# Side-chain changes in a minibinder against a peroxiredoxin

The target was a thioredoxin-dependent peroxiredoxin from the Terrabacteria group.

Target sequence: MARLEAGQVAPDFHVETTQGQVSLQDLLAKCDKGVVVYFYPRASTPGCTKEACDFRDSLPSLLGAGYQVIGISPDKTPALEKFRDKQGLAFPLGSDPEKTVLEAWGAWGEKKLYGKITRGVIRSTIVVGKDGHVMLAKYGVKATGHVARLRRDLGLD

Starting binder sequence: GEEEAEFYYVAFPEEDIEDMAEQGDPKFYDIMESFLRRNPGARRIRRRMRRLLRSMRETEDRRELRRDLREFLRLLREFLRWLRRNQ

Predicted complex (target, then binder):
Amino acid sequence: MARLEAGQVAPDFHVETTQGQVSLQDLLAKCDKGVVVYFYPRASTPGCTKEACDFRDSLPSLLGAGYQVIGISPDKTPALEKFRDKQGLAFPLGSDPEKTVLEAWGAWGEKKLYGKITRGVIRSTIVVGKDGHVMLAKYGVKATGHVARLRRDLGLD
Amino acid sequence: GEEEAEFYYVAFPEEDIEDMAEQGDPKFYDIMESFLRRNPGARRIRRRMRRLLRSMRETEDRRELRRDLREFLRLLREFLRWLRRNQ
């Protein structure tokens, strides 16, 4: 469950998505600069909807700047397809119900909520450069305002 | 300790509990009821919050759930502000 750090080689993945089977290597082959891989707890909840819609609204700018985007959660594909359709999401939504990718990327673990310890998805975003190395990694992020902060970290605003 | 280095304190827990409540996750109620029990004071705010928790647990109407959750979160922010001033 180790968090990724800038400079590390990102773990690969192969996941079913709302756009078919996708690997990290597929996305790296399509990007000019990198791949934004973000992890969220559950489709169609308020926080996850807010984050996804912000990525949706930034997607043309991110693609134009050379970045591909994928969101990954433990949801099964039918729930992700409903989420995509309801919110008009144009980037792939990856299904990780066994949490294999979440664990390999450090996005699954214990968290403290109002004095209680529970296990769940750690809302996070990791940007992988075209060379396959982590450019930046942000764990435990707030859904509101995250994409704007990410854009600043990427030098886009 | 070293073993706790892998644990995360969630910086923005309101979003997480909101998502739990929307999913019908019973952990929402366990977390919130335990929090209120451990933090006495501001009895009027806490009483209102407990009434909302009961209403949310019993309702099958999503609009009612969302309305109650919105008010609950508003009261939670007020209660947290009170706790900071009084502790």

All structures and binding effects described here were computed, not measured.

## Glu22→Ala

Changing binder Glu22 to alanine left the ranking about level with the starting design, which remained the running best. Glutamate had rested against target Pro46, whereas alanine hardly reached it, and binder Tyr8 also lost contacts with target Arg3, Glu110 and Ile122. The glutamate side chain appeared dispensable.

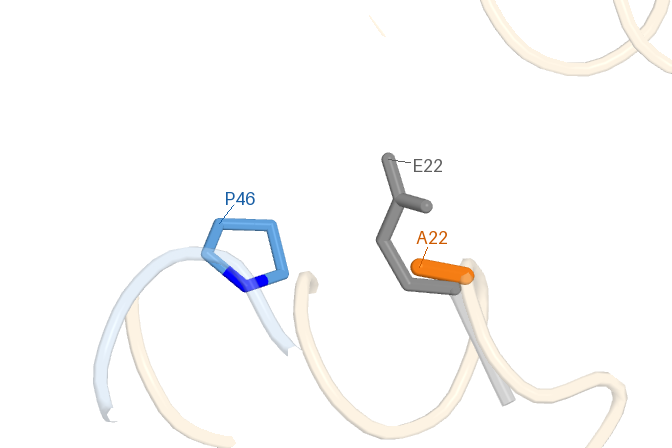
Glu22→Ala beside target Pro46, with the old side chain in gray, the new one in orange and the target in blue. Dashes in these pictures mark polar contacts in a single prediction; a bond that most other predictions lack is treated as absent in the text.

## Asp19→Ala and Phe35→Asn

The variant combining Asp19→Ala and Phe35→Asn ranked far lower. Binder Asp19 had formed a salt bridge with target Arg123 and hydrogen bonds to Thr45 and the Gly47 backbone, while binder Phe35 had lain against target Tyr114. Without them, the binder could not be placed reliably. Losing the carboxylate, the aromatic ring or both could have been responsible.

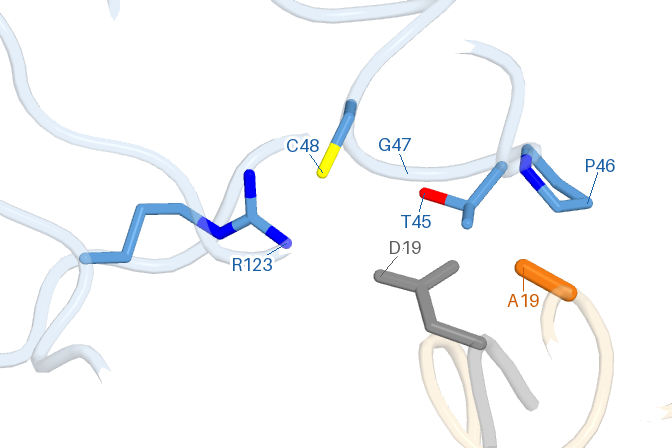
Asp19→Ala with target Thr45, Pro46, Gly47, Cys48 and Arg123.

## Ile31→Val

Ile31→Val also ranked far lower. The isoleucine, in the binder's second helix, had nestled against target Leu113, Tyr114 and Lys116, and the valine variant had no dependable binding position. Valine is only one carbon smaller, which suggested that this site needed a close fit.

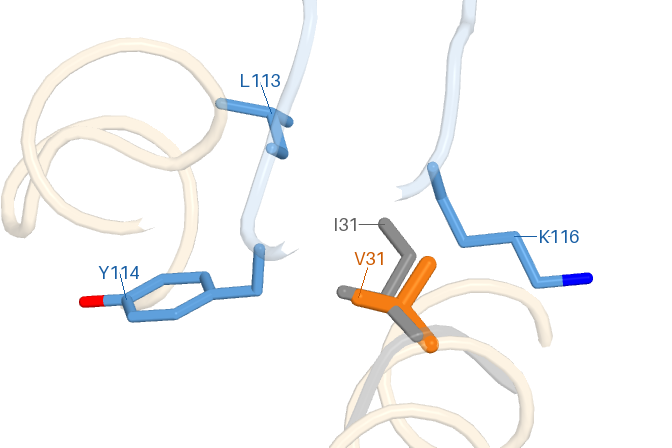
Ile31→Val, overlaid on the earlier pose, with target Leu113, Tyr114 and Lys116.

## Gln23→Ala

With Gln23→Ala, the design ranked higher and became the running best. Glutamine had hydrogen-bonded to target Arg42 and touched both Arg42 and Thr45; alanine kept only the packing against Arg42. Binder Tyr9 and Leu80 also lost contact with target Lys112 and Tyr114, respectively. These losses did not explain the gain, although alanine's preference for helices may have helped.

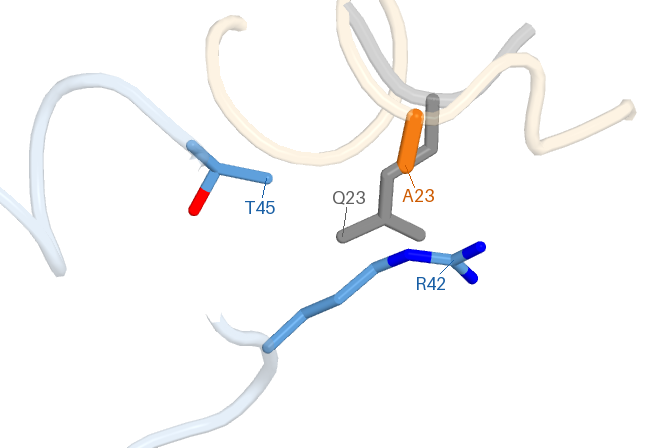
Gln23→Ala with target Arg42 and Thr45.

## Asp30→Leu

Asp30→Leu ranked far lower than the new running best. A salt bridge to target Lys116 gave way to a glancing contact, although binder Leu80 regained its contact with target Tyr114. A hydrophobic side chain was probably a poor neighbor for the charged lysine.

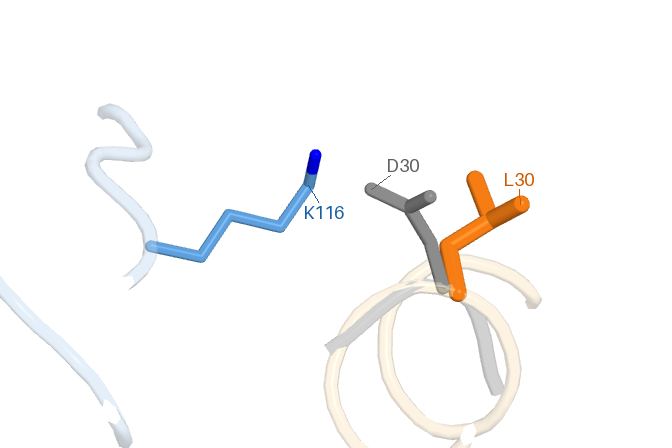
Asp30→Leu beside target Lys116.

## Ser34→Asp

Ser34→Asp made little difference to the ranking and was not kept. Both side chains only grazed target Lys116, so the added negative charge produced no salt bridge.

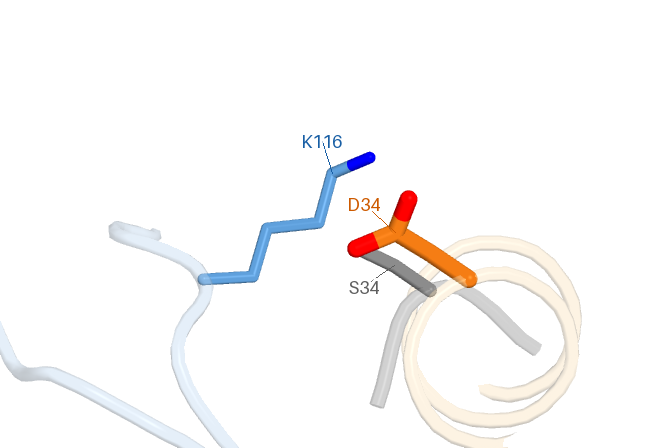
Ser34→Asp beside target Lys116.

## Glu18→Phe

The Glu18→Phe variant ranked lower. Both residues lay against target Pro46, so the contacts offered no clear explanation. Aromatic rings often pair well with proline, but this position may have been better suited to a flexible, polar side chain.

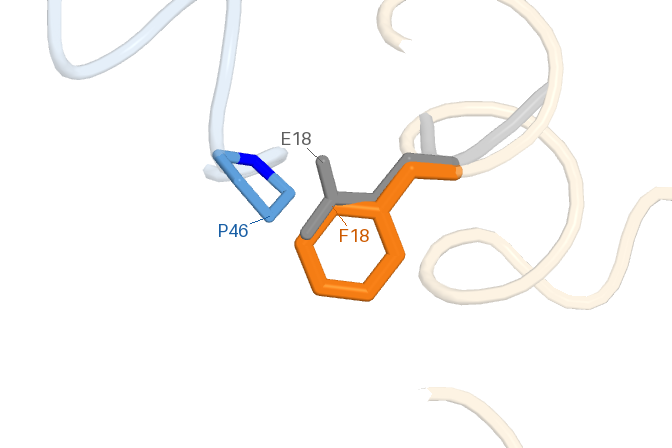
Glu18→Phe beside target Pro46.

## Ile31→Tyr and Met32→Leu

Together, Ile31→Tyr and Met32→Leu ranked far lower. Both original residues had touched target Tyr114, with Ile31 also meeting Leu113 and Lys116. The binder now sat differently, with Tyr31 against target Pro46 and Leu32 lacking a consistent partner. Tyrosine may have been too bulky for the original site, but the two changes were not tested separately.

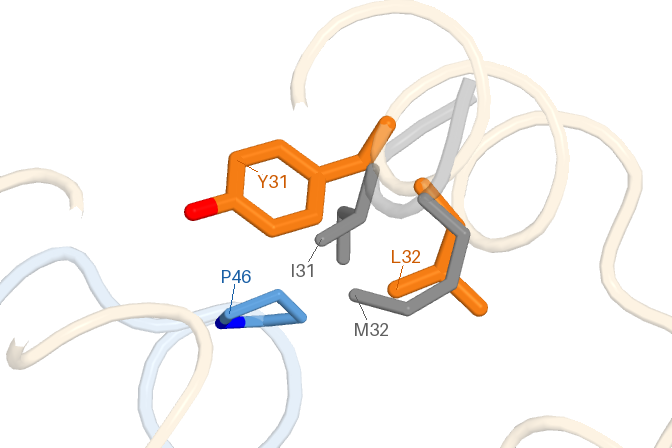
Ile31→Tyr and Met32→Leu with target Pro46, the earlier binder overlaid on the variant's pose.

## Glu22→Met

Glu22→Met ranked higher and joined Ala23 in the running best. Methionine leaned on target Pro46, as glutamate had. Since alanine had brought no gain here, removing the charge was probably not enough. A long, nonpolar side chain may have covered the proline ring better than either alternative.

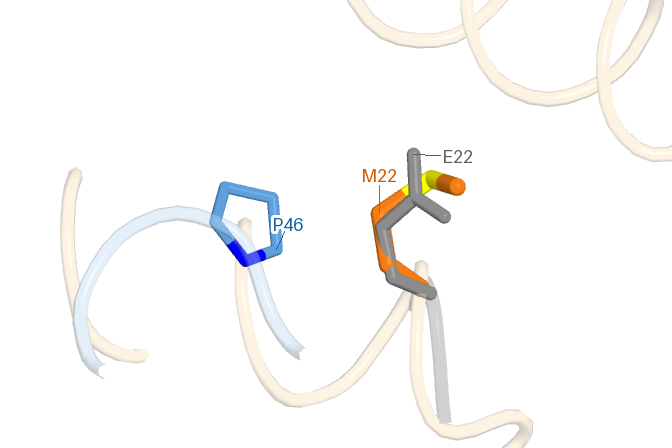
Glu22→Met beside target Pro46.

## Asp30→Asn

The ranking held about steady with Asp30→Asn, and aspartate was retained. In the running best, Asp30 now only brushed target Lys116, and asparagine did likewise; elsewhere, binder Phe12 gained contact with target Val141. Read alongside the leucine variant, this suggested that position 30 needed a small polar residue more than a salt bridge.

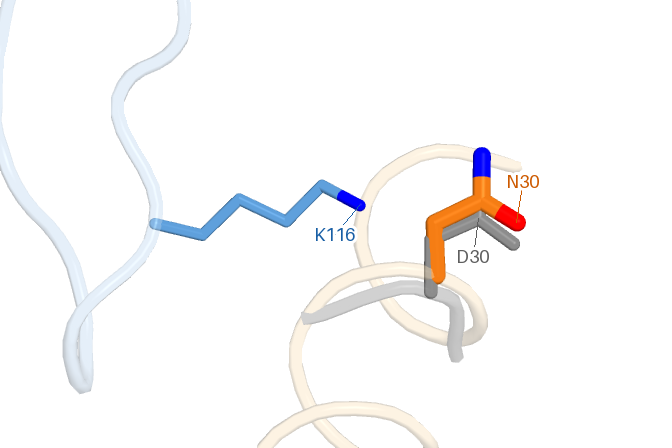
Asp30→Asn beside target Lys116.

## Arg38→Thr

Arg38→Thr ranked about level with the running best and was not adopted. Arginine had hydrogen-bonded to the backbone of target Tyr114 and touched Gly115, whereas threonine made no lasting contact. Binder Phe12 again reached target Val141. The arginine's contacts seemed to contribute little overall.

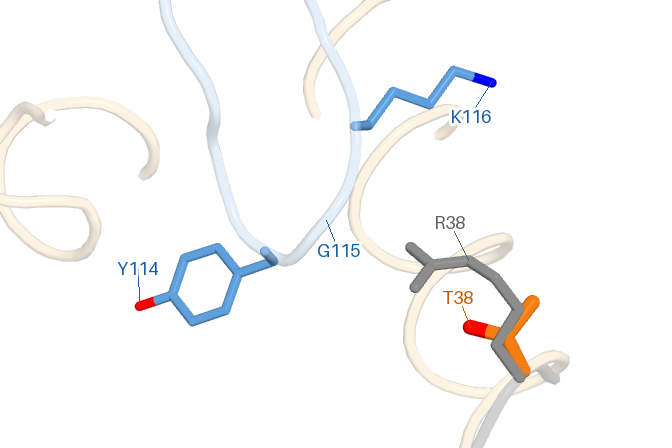
Arg38→Thr with target Tyr114, Gly115 and Lys116.

## Ile17→Tyr

The design carrying Ile17→Tyr ranked far lower. Ile17 had been among the binder's hydrophobic residues around target Tyr114, and with tyrosine no reliable complex emerged. The larger ring and its hydroxyl may not have fitted within that cluster.

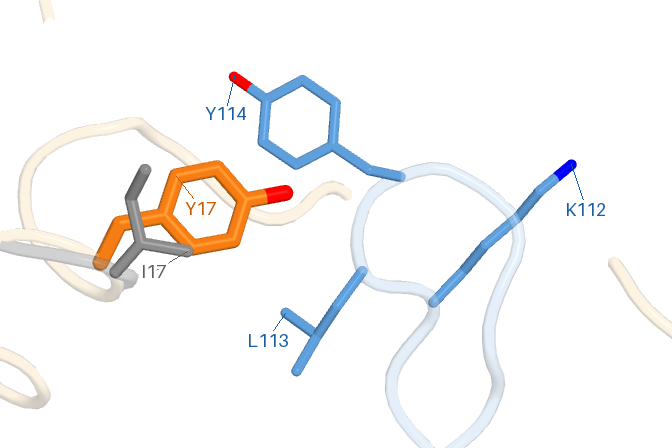
Ile17→Tyr with target Lys112, Leu113 and Tyr114.

## Phe12→Asn and Asp16→Glu

The pair Phe12→Asn and Asp16→Glu ranked far higher, and both changes entered the running best. Phe12, in the loop before the binder's first helix, had rested on target Tyr114, whereas Asn12 lay against target Lys142. Glu16 preserved aspartate's salt bridge to target Lys111 and its contact with Leu113.

Binder Tyr8 also gained a hydrogen bond to the backbone of target Gly106 and contacts with Gly109 and Tyr139. The loop may have settled more favorably, although this variant alone could not show which change mattered.

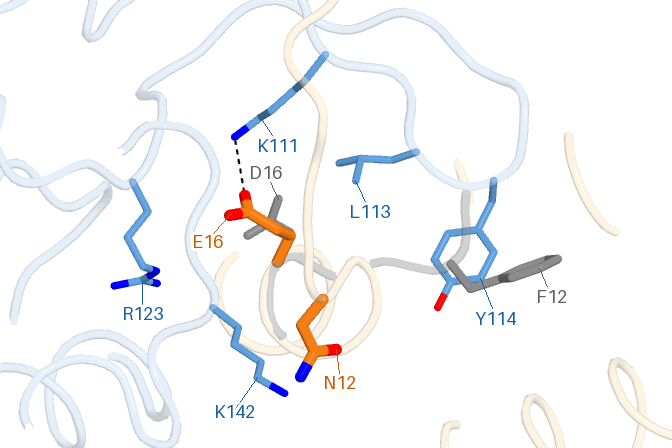
Phe12→Asn and Asp16→Glu with target Lys111, Leu113, Tyr114, Arg123 and Lys142.

## Glu16→Asp

The reversal Glu16→Asp ranked about the same, so Glu16 stayed. Either acid paired with target Lys111 and touched Leu113, and binder Asp19 regained a hydrogen bond to target Thr45. Because this variant kept Asn12 and held its rank, Phe12→Asn probably accounted for most of the preceding gain.

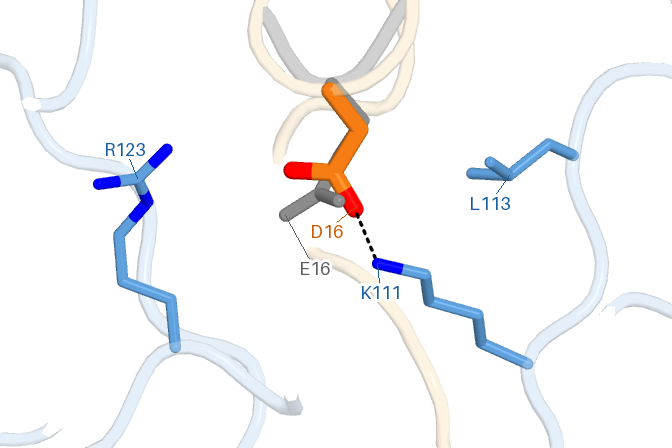
Glu16→Asp with target Lys111, Leu113 and Arg123.

## Phe7→His and Ile17→Pro

Combining Phe7→His with Ile17→Pro sent the ranking far lower. Binder Phe7 had touched target Ile117, and binder Ile17 had touched target Tyr114; the variant's placement was too uncertain to assign contacts. Proline lacks a backbone amide hydrogen and may have disrupted the first helix, though an effect of the histidine could not be excluded.

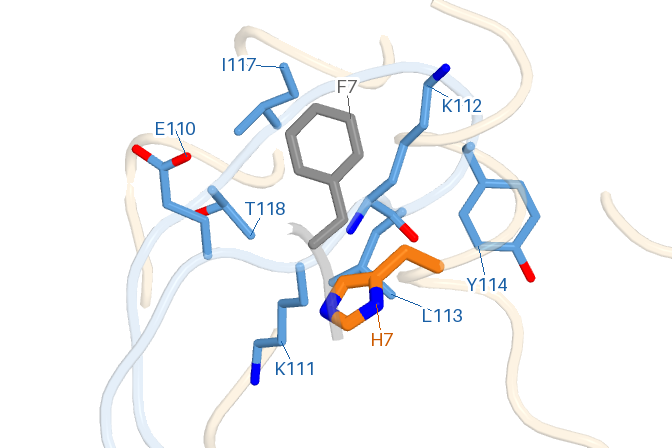
Phe7→His, overlaid on the earlier pose, with target Glu110 through Tyr114, Ile117 and Thr118.

## Ala5→Glu

Ala5→Glu left the ranking essentially unchanged and was not carried forward. Neither residue held a consistent contact with the target, in keeping with a loop position outside the interface.

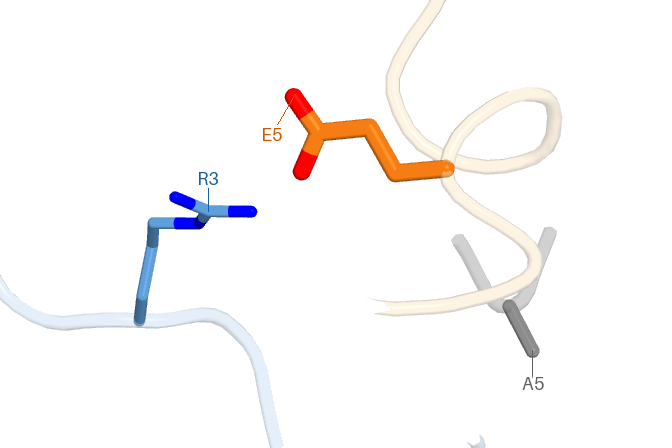
Ala5→Glu with target Arg3, the earlier binder overlaid on the variant's pose.

## The final design

The best design overall carried Phe12→Asn, Asp16→Glu, Glu22→Met and Gln23→Ala. It ranked far higher than the starting design, and its interface was predicted with confidence.

Final binder sequence: GEEEAEFYYVANPEEEIEDMAMAGDPKFYDIMESFLRRNPGARRIRRRMRRLLRSMRETEDRRELRRDLREFLRLLREFLRWLRRNQ

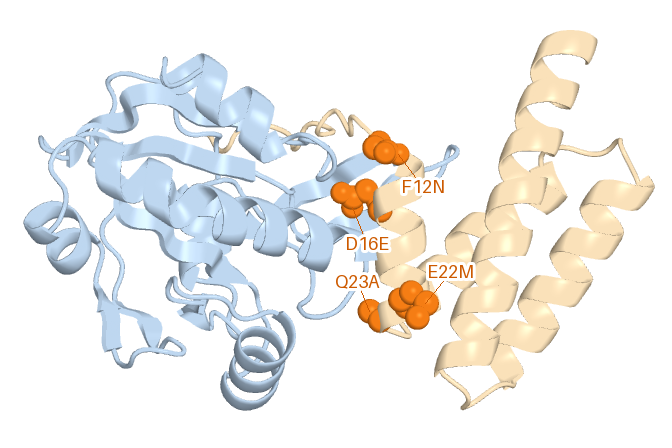
The whole final complex, with the target in pale blue, the binder in pale orange and side chains that differ from the start as orange spheres.

## What the predictions favored

The predictions favored a closely fitted hydrophobic surface around target Leu113 and Tyr114, supplied by binder Val10, Pro13, Ile17, Met20, Ile31, Met32, Phe35 and Leu76. Isoleucine appeared best retained at positions 17 and 31, since even single changes there ranked far lower.

Acidic binder residues complemented this surface. Position 16 accepted either acid opposite target Lys111, Asp19 paired with target Arg123, and Glu15 hydrogen-bonded to target Ala143 and Thr144. In the binder's loop, Tyr8 and Ala11 formed backbone hydrogen bonds with target Glu110 and Gly140, respectively. Of these positions, only 16 was changed on its own, so the importance of the others was inferred mainly from the modelled structure.

The preferred changes to the binder were asparagine at 12 beside target Lys142, a long nonpolar methionine at 22 against target Pro46, and a small alanine at 23 beside target Arg42. Position 30 suited a small polar residue, while positions 5, 34 and 38 tolerated the changes tried. The predictions argued against shortening Ile31, enlarging Ile17 to tyrosine, and placing phenylalanine at 18 or leucine at 30. On the less specific evidence of paired changes, they also discouraged proline at 17, tyrosine at 31, and removing Asp19 and Phe35 together.